Designing a minibinder for a YlbF family regulator

The starting design is a 79-residue minibinder with four helices, and it rests mainly its first, third and fourth against the target, a YlbF family regulator from a Bacillota bacterium. None of these binders was made or tested, so all structures and binding effects are predictions.

Target sequence: MDVREKARDLASALQNSAEYQRLINARKAIDEHQAAKIMLRDFRNKQLNLQKQQMEGKPITETQAEEMRKLYEIVSVNPYIRELIEAEFAFGGLMMEIQEIIGEALSIEEDNLEDEDDEPKIEQPSKKLWTPGN

Starting design: QSDSAEARFLVLMAFGTDDEEELEELFEMLEEAAEDNEDMRRFAKRFIRNMKKAKKGKGSFFERNFLRFLKSLFSSYEQ

The two are predicted to dock like this:
Amino acid sequence: MDVREKARDLASALQNSAEYQRLINARKAIDEHQAAKIMLRDFRNKQLNLQKQQMEGKPITETQAEEMRKLYEIVSVNPYIRELIEAEFAFGGLMMEIQEIIGEALSIEEDNLEDEDDEPKIEQPSKKLWTPGN
Amino acid sequence: QSDSAEARFLVLMAFGTDDEEELEELFEMLEEAAEDNEDMRRFAKRFIRNMKKAKKGKGSFFERNFLRFLKSLFSSYEQ
Repeated sequence: MDVREKARDLASALQNSAEYQRLINARKAIDEHQAAKIMLRDFRNKQLNLQKQQMEGKPITETQAEEMRKLYEIVSVNPYIRELIEAEFAFGGLMMEIQEIIGEALSIEEDNLEDEDDEPKIEQPSKKLWTPGN
Repeated sequence: QSDSAEARFLVLMAFGTDDEEELEELFEMLEEAAEDNEDMRRFAKRFIRNMKKAKKGKGSFFERNFLRFLKSLFSSYEQ
């Protein structure tokens, strides 16, 4: 039995899944509805800016969080945006379940041990446990 | 009761939070925001489990790259 053949079967099943189709249809509906598209873009730009602030080490203030919550209430009355977000959760959940199935079967874990060679020697030599892709 | 937009923001904030106490507060808020929607409730429980594992330095390269996929799914805009 060919592993790559089974992977293609999984990809086909994902394409036909209710979760994937829901997500694709939700994205298409937004693209065809200009007011929803503009509102979603503005909403997500604000989210991205707060995320960037957090990644720069600047904590999100309580006032900023409250302003975002109020924005979420406004955005949530838009049926296209509400459906997209729910589709994202449904599809994300499916993909997380698949990852857990594969990960549990393979059980490949590296704890607390760095390779004998260093990545760029930046003062985290004893705790390099993850990919540099972050 | 369930606020999908708030839950989405809480997921994004959790990716950027390293403070353990703050992260636990975000997880509690996420579970509350997700409680009335079955798909979101299941997502939240799995997400919290995976984030806690990653924070403890556990998790394979595969599992860490999947969290990046989730972050991208919830972050991508304006194509």

The target's Phe89 and Met96 anchor a hydrophobic patch, covered by binder residues including Val11, Met40, Phe43, Phe66 and Phe74. The binder's first helix also meets the target's Arg44, Gln47, Tyr72 and Ile85, while its third forms salt bridges with the target's Glu100. Each candidate mutates the working design, meaning the best binder so far, and is compared with it.

Problem: What does F9R, an exchange of aromatic for charged in the first helix, do?

Solution: Predicted affinity is about unchanged, and the mutation is not kept. Phe9 lies against the target's Gln47, Leu50, Met68 and Tyr72, of which arginine retains only Tyr72. The binder shifts and brings its Leu73 onto the target's Phe91, which may offset the loss.

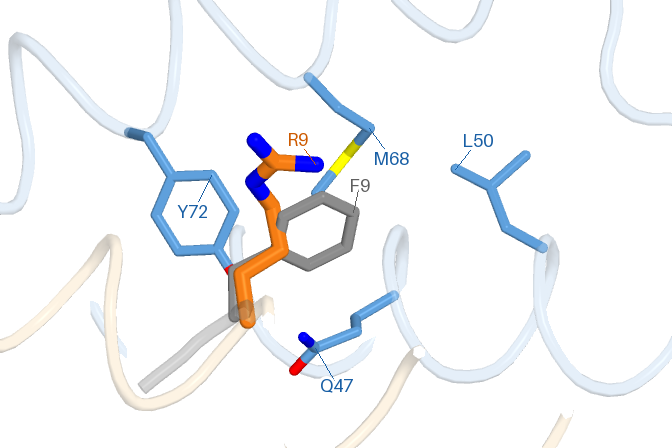
F9R, with the old side chain in gray, the new in orange, and the target's Gln47, Leu50, Met68 and Tyr72 in blue. In every panel, a dashed line is a polar contact in that particular model; the text follows the consensus of the predictions, so the two can differ.

Problem: G16T adds a side chain further along that helix. How does it fare?

Solution: It ranks about the same, so glycine stays. Gly16 only grazes the target's Gln54, whereas threonine rests on the target's Met55. Threonine suits helices only modestly, and the added contact may be too small to matter.

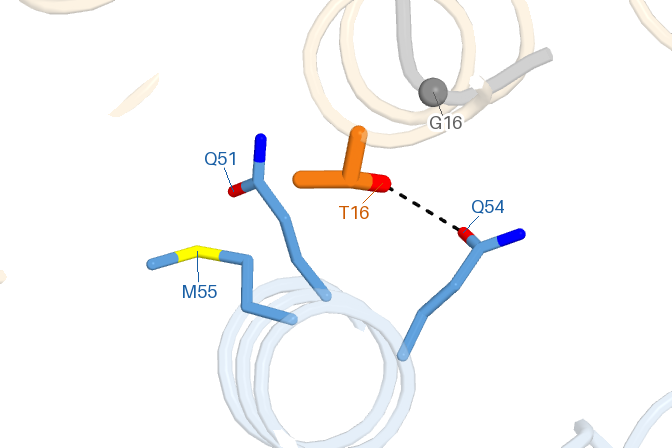
G16T beside the target's Gln51, Gln54 and Met55.

Problem: What follows from R68Y in the fourth helix?

Solution: The modelled interaction holds steady, and the working design stands. Neither side chain engages the target consistently. Elsewhere, the binder's Arg64 gains a salt bridge to the target's Glu110 and its Phe62 leaves the target's Ile102, without evident net effect.

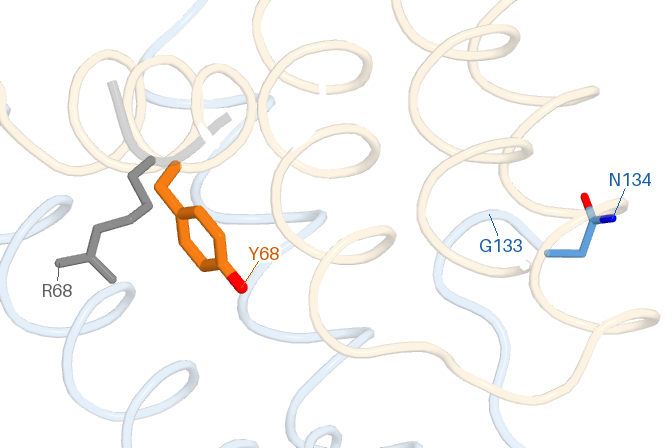
R68Y with the target's Gly133 and Asn134.

Problem: R64K trades one positive residue for another in the same helix. Does it matter?

Solution: The ranking hardly moves, and Arg64 remains. Neither residue has a lasting target partner in this comparison, and the charge is conserved, so there is probably little to disturb.

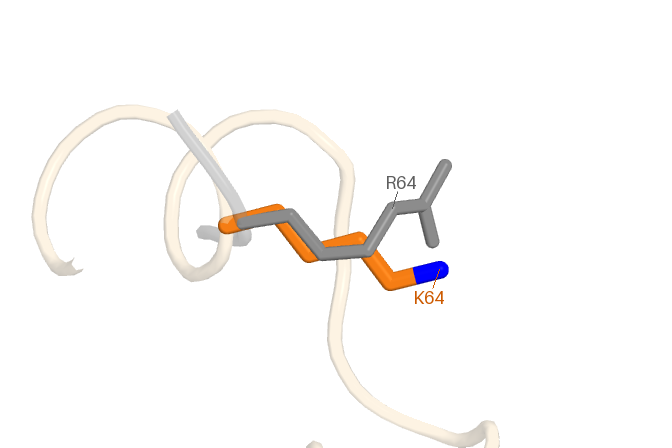
R64K, with the old binder laid onto the new pose and no target residue near enough to draw.

Problem: How does M40Y, which puts a ring in the third helix, affect the design?

Solution: Predicted affinity decreases, so methionine is retained. Both residues touch the target's Phe89, but with tyrosine the pose shifts. The binder's Val11 comes off that ring, and its Asp39 loses a salt bridge to the target's Arg22. Flexible methionine seems to fit here better than a rigid, bulkier group.

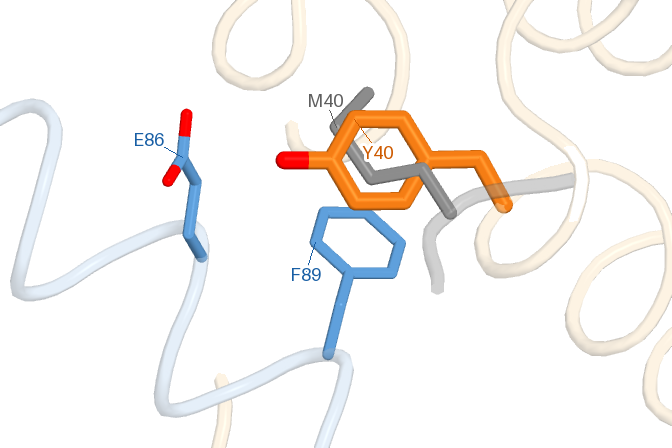
M40Y near the target's Glu86 and Phe89.

Problem: R8S puts a small, neutral residue in the first helix. What happens?

Solution: The candidate ranks far better and becomes the working design. Arg8 has a salt bridge to the target's Glu88 and a hydrogen bond to its Gln47, but sits close to its positively charged Arg44. Serine instead hydrogen bonds to Arg44 and still touches the target's Ile85. The binder's Phe74 also gains a backbone hydrogen bond with Arg44, and its Met13 settles on the target's Leu50 and Gln51. Relief of repulsion and crowding probably outweighs the bonds given up.

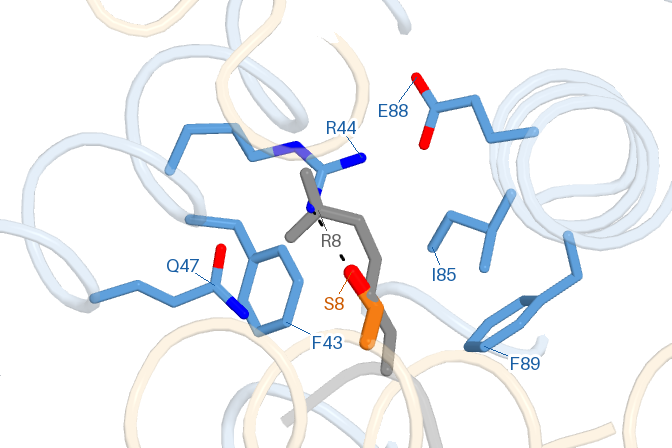
R8S among the target's Phe43, Arg44, Gln47, Ile85, Glu88 and Phe89.

Problem: What comes of F74M, which swaps hydrophobic residues in the fourth helix?

Solution: The modelled interaction gets weaker, and Phe74 stays. Methionine preserves the backbone bond with the target's Arg44 and the contact with its Phe89, but no longer reaches its Glu88. The binder's Ser8, Phe69 and Leu73 each lose some packing too, suggesting that the ring supports the surrounding interface.

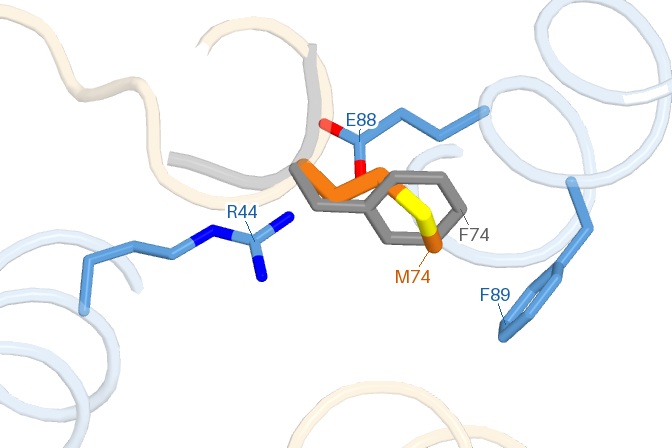
F74M beside the target's Arg44, Glu88 and Phe89.

Problem: K56N removes a charge from the third helix. What is the effect?

Solution: Predicted binding stays level, so the mutation is set aside. Neither lysine nor asparagine holds a contact with the target, which suggests that this charge contributes little.

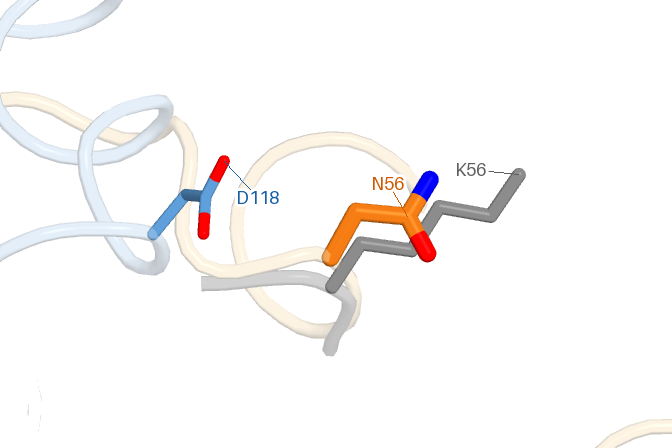
K56N with the target's Asp118.

Problem: And what about proline at that position, K56P?

Solution: This candidate ranks alongside the working design and is not adopted. Proline also stays clear of the target, although the binder's Asp39 loses its contacts with the target's Arg22 and Ala90. Proline often disrupts helices, but this position appears to tolerate it.

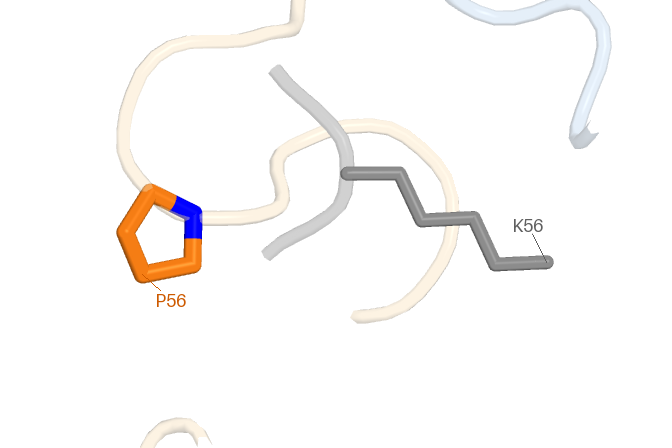
K56P, with the old binder superimposed on the new pose and no target residue within drawing range.

Problem: How does E22Y/F43Y, placing tyrosines in the second and third helices, turn out?

Solution: It is predicted to bind far more weakly and is discarded. Tyr22 makes a hydrogen bond to the target's Gln54, where glutamate had no regular partner. Tyr43 covers the target's Phe89, Gly92 and Met96, just as phenylalanine did. Among the losses elsewhere is the bond from the binder's Ser8 to the target's Arg44. Burying a hydroxyl in a hydrophobic patch may be costly, but neither mutation is tried alone, so the blame cannot be assigned.

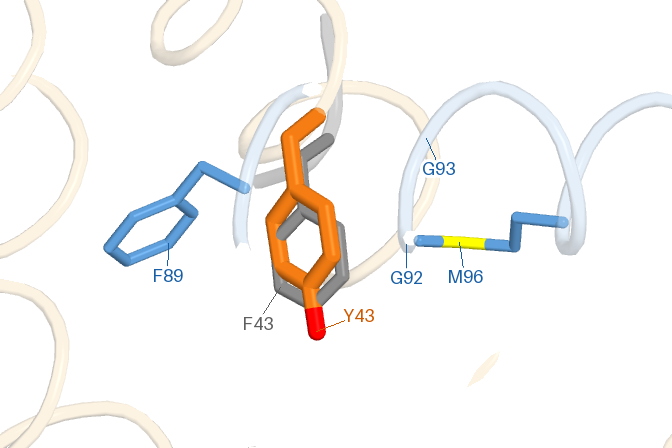
F43Y against the target's Phe89, Gly92, Gly93 and Met96.

Problem: What does a hydrophobic residue do in the third helix, with K56L?

Solution: There is no appreciable change in predicted affinity, and lysine remains. Like the other residues tried here, leucine finds no stable hold on the target.

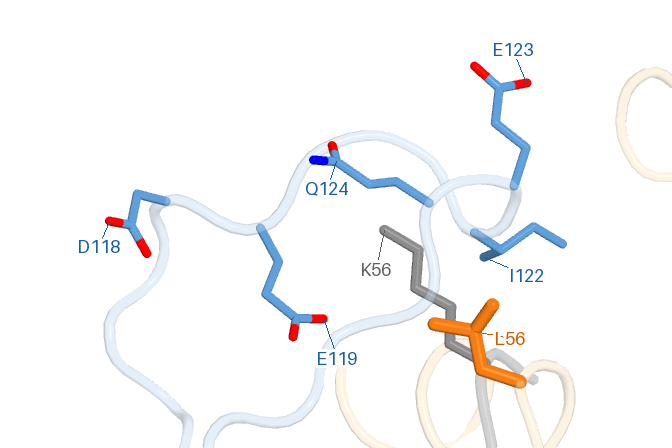
K56L with the target's Asp118, Glu119, Ile122, Glu123 and Gln124.

Problem: E6D/K71E shortens an acid in the first helix and reverses a charge in the fourth. Where does it rank?

Solution: It ranks worse, and both mutations are dropped. Asp6 keeps the contact with the target's Tyr72, and Glu71 hydrogen bonds to the target's Gln51, which lysine only brushed. However, the binder's Ala5 leaves Tyr72 and its Ser8 leaves the target's Ile85. Looser seating of the first helix may be the cost, and either mutation could cause it.

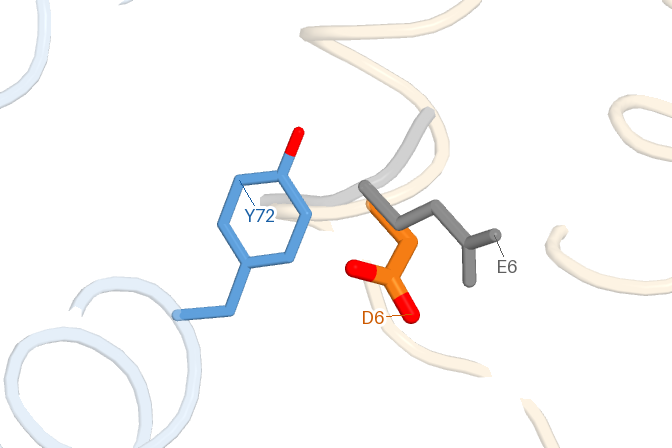
E6D beside the target's Tyr72.

Problem: What results from E20D/R49N, in the second and third helices?

Solution: The modelled interaction is about as strong as before, and the pair is not carried forward. Position 20 is off the interface with either acid. Asn49 gives up the salt bridge from arginine to the target's Glu100, which may be dispensable because the binder's Arg46 also pairs with that residue.

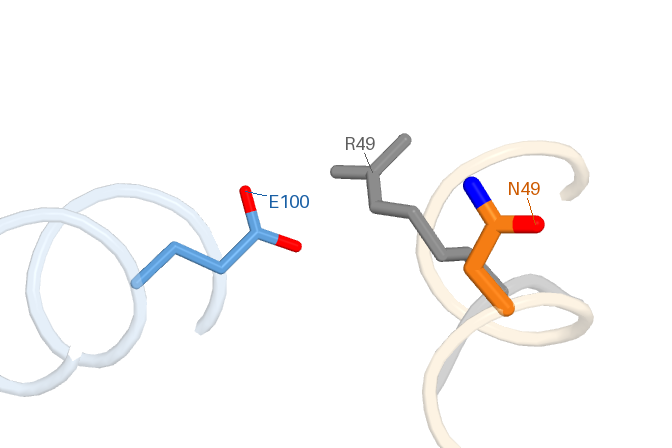
R49N with the target's Glu100.

Problem: R46E reverses a charge in the third helix. How does the prediction respond?

Solution: Predicted affinity is much the same, so Arg46 stays. Arginine forms salt bridges with the target's Glu97 and Glu100. Glutamate loses both and faces the like charge of Glu100, while still touching the target's Met96. These charge pairs seem to add little, perhaps because water screens them.

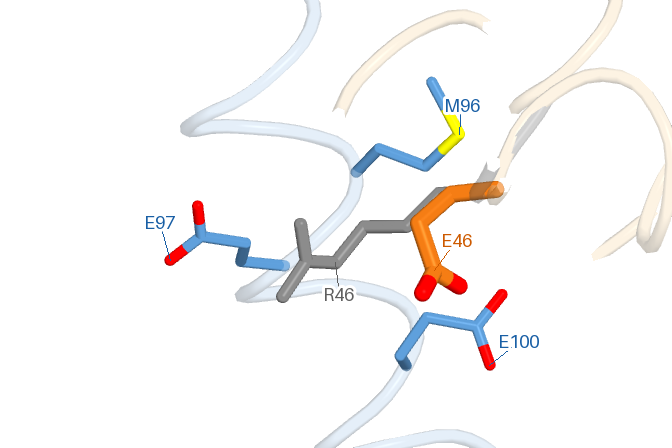
R46E near the target's Met96, Glu97 and Glu100.

Problem: What happens with A5L/N50L, which puts leucines in the first and third helices?

Solution: The pair is predicted to boost binding, and this becomes the working design. Ala5 touches the target's Phe43 and Tyr72, and leucine extends that reach to its Val75, Ser76 and Ile85. The binder's Leu50 loses the hydrogen bonds that asparagine made to the target's Gln99 and Glu100. The binder's Phe9 also moves off the target's Leu50 and Met68 and onto its Phe43, adding a backbone hydrogen bond with its Gln47. Better filling of a largely hydrophobic pocket by Leu5 is a plausible reason, though no candidate separates the two mutations.

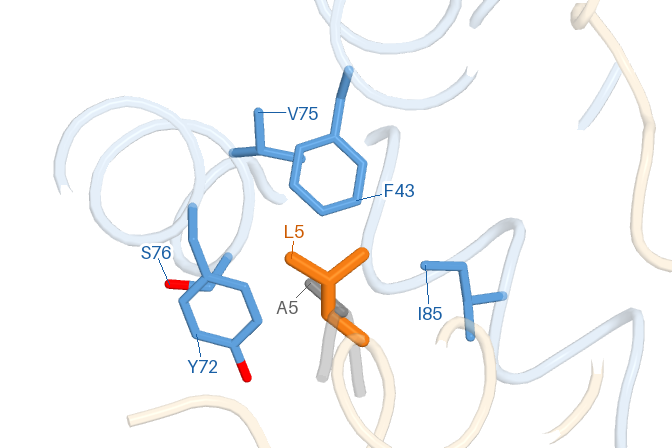
A5L among the target's Phe43, Tyr72, Val75, Ser76 and Ile85.

Problem: How does K71N/E78L, in the fourth helix and the tail beyond it, compare?

Solution: Predicted affinity decreases, and the working design stands. Leu78 lies against the target's Arg44 and Leu48, where glutamate only skimmed the surface, and position 71 has no firm contact either way. Meanwhile, the binder's Phe9 loses its contact with the target's Phe43 and its backbone bond with the target's Gln47. The hydrogen bond from the binder's Ser76 to the target's Glu88 also goes. The new packing apparently does not compensate.

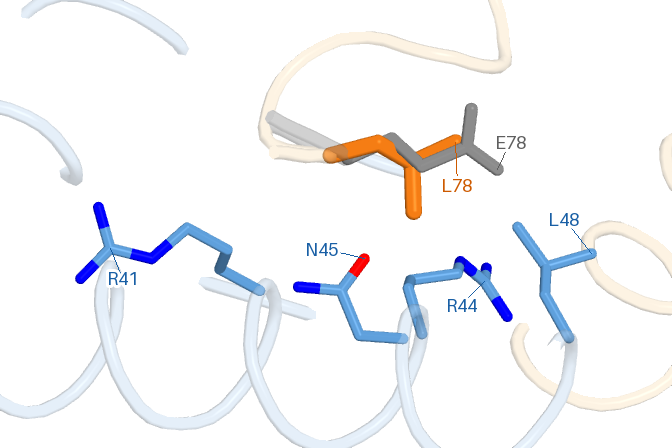
E78L with the target's Arg41, Arg44, Asn45 and Leu48.

Problem: What does K71N do alone?

Solution: It is predicted to diminish binding, so lysine is kept. The same contacts of the binder's Phe9 and Ser76 disappear, so those losses do not require E78L. Neither residue at position 71 steadily touches the target, and direct contacts do not explain the effect.

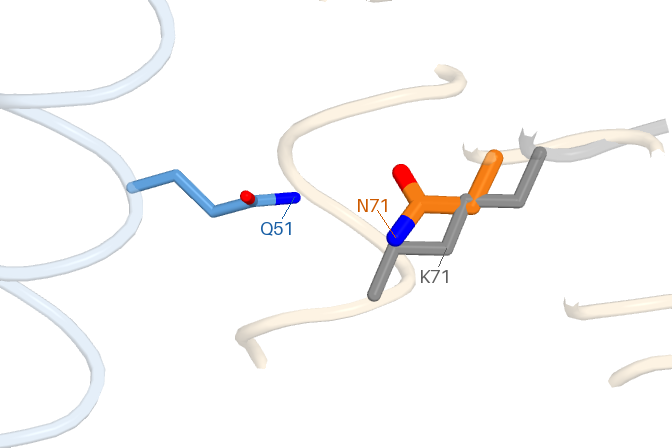
K71N with the target's Gln51.

The best design overall carries A5L/R8S/N50L. It ranks far better than the start, and its interface is predicted with confidence.

Final design: QSDSLEASFLVLMAFGTDDEEELEELFEMLEEAAEDNEDMRRFAKRFIRLMKKAKKGKGSFFERNFLRFLKSLFSSYEQ

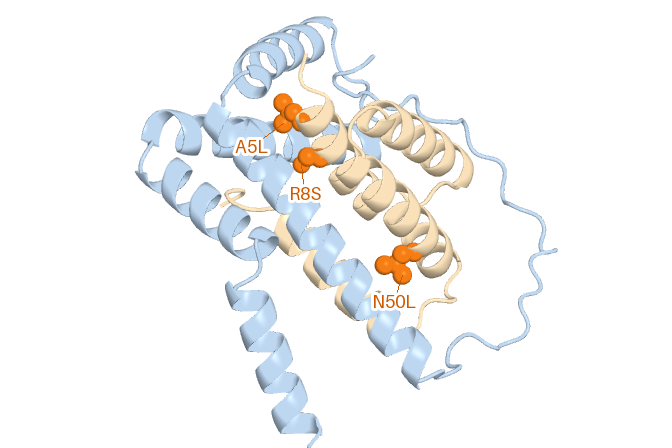
The final complex, with the target in pale blue, the binder in pale orange, and the side chains changed by A5L/R8S/N50L as orange spheres.

The predictions favor a binder that covers the target's Phe89, Phe91, Met95 and Met96 with hydrophobic side chains, including a flexible methionine at binder position 40 and phenylalanines at 43, 66, 69 and 74. Beside the target's Arg44, they favor a small, neutral hydrogen bond partner at binder position 8. Leucine at binder position 5, facing the target's Tyr72, Val75 and Ile85, is favored at least when paired with leucine at 50. The binder's salt bridges from positions 46 and 49 each appear dispensable, and position 56 accepts varied chemistry.

The changes to avoid in the binder are a long positive side chain at 8, tyrosine at 40, methionine at 74, and the combinations E22Y/F43Y and E6D/K71E. The predictions also favor keeping its Lys71, which shows that a residue can matter without a steady contact of its own.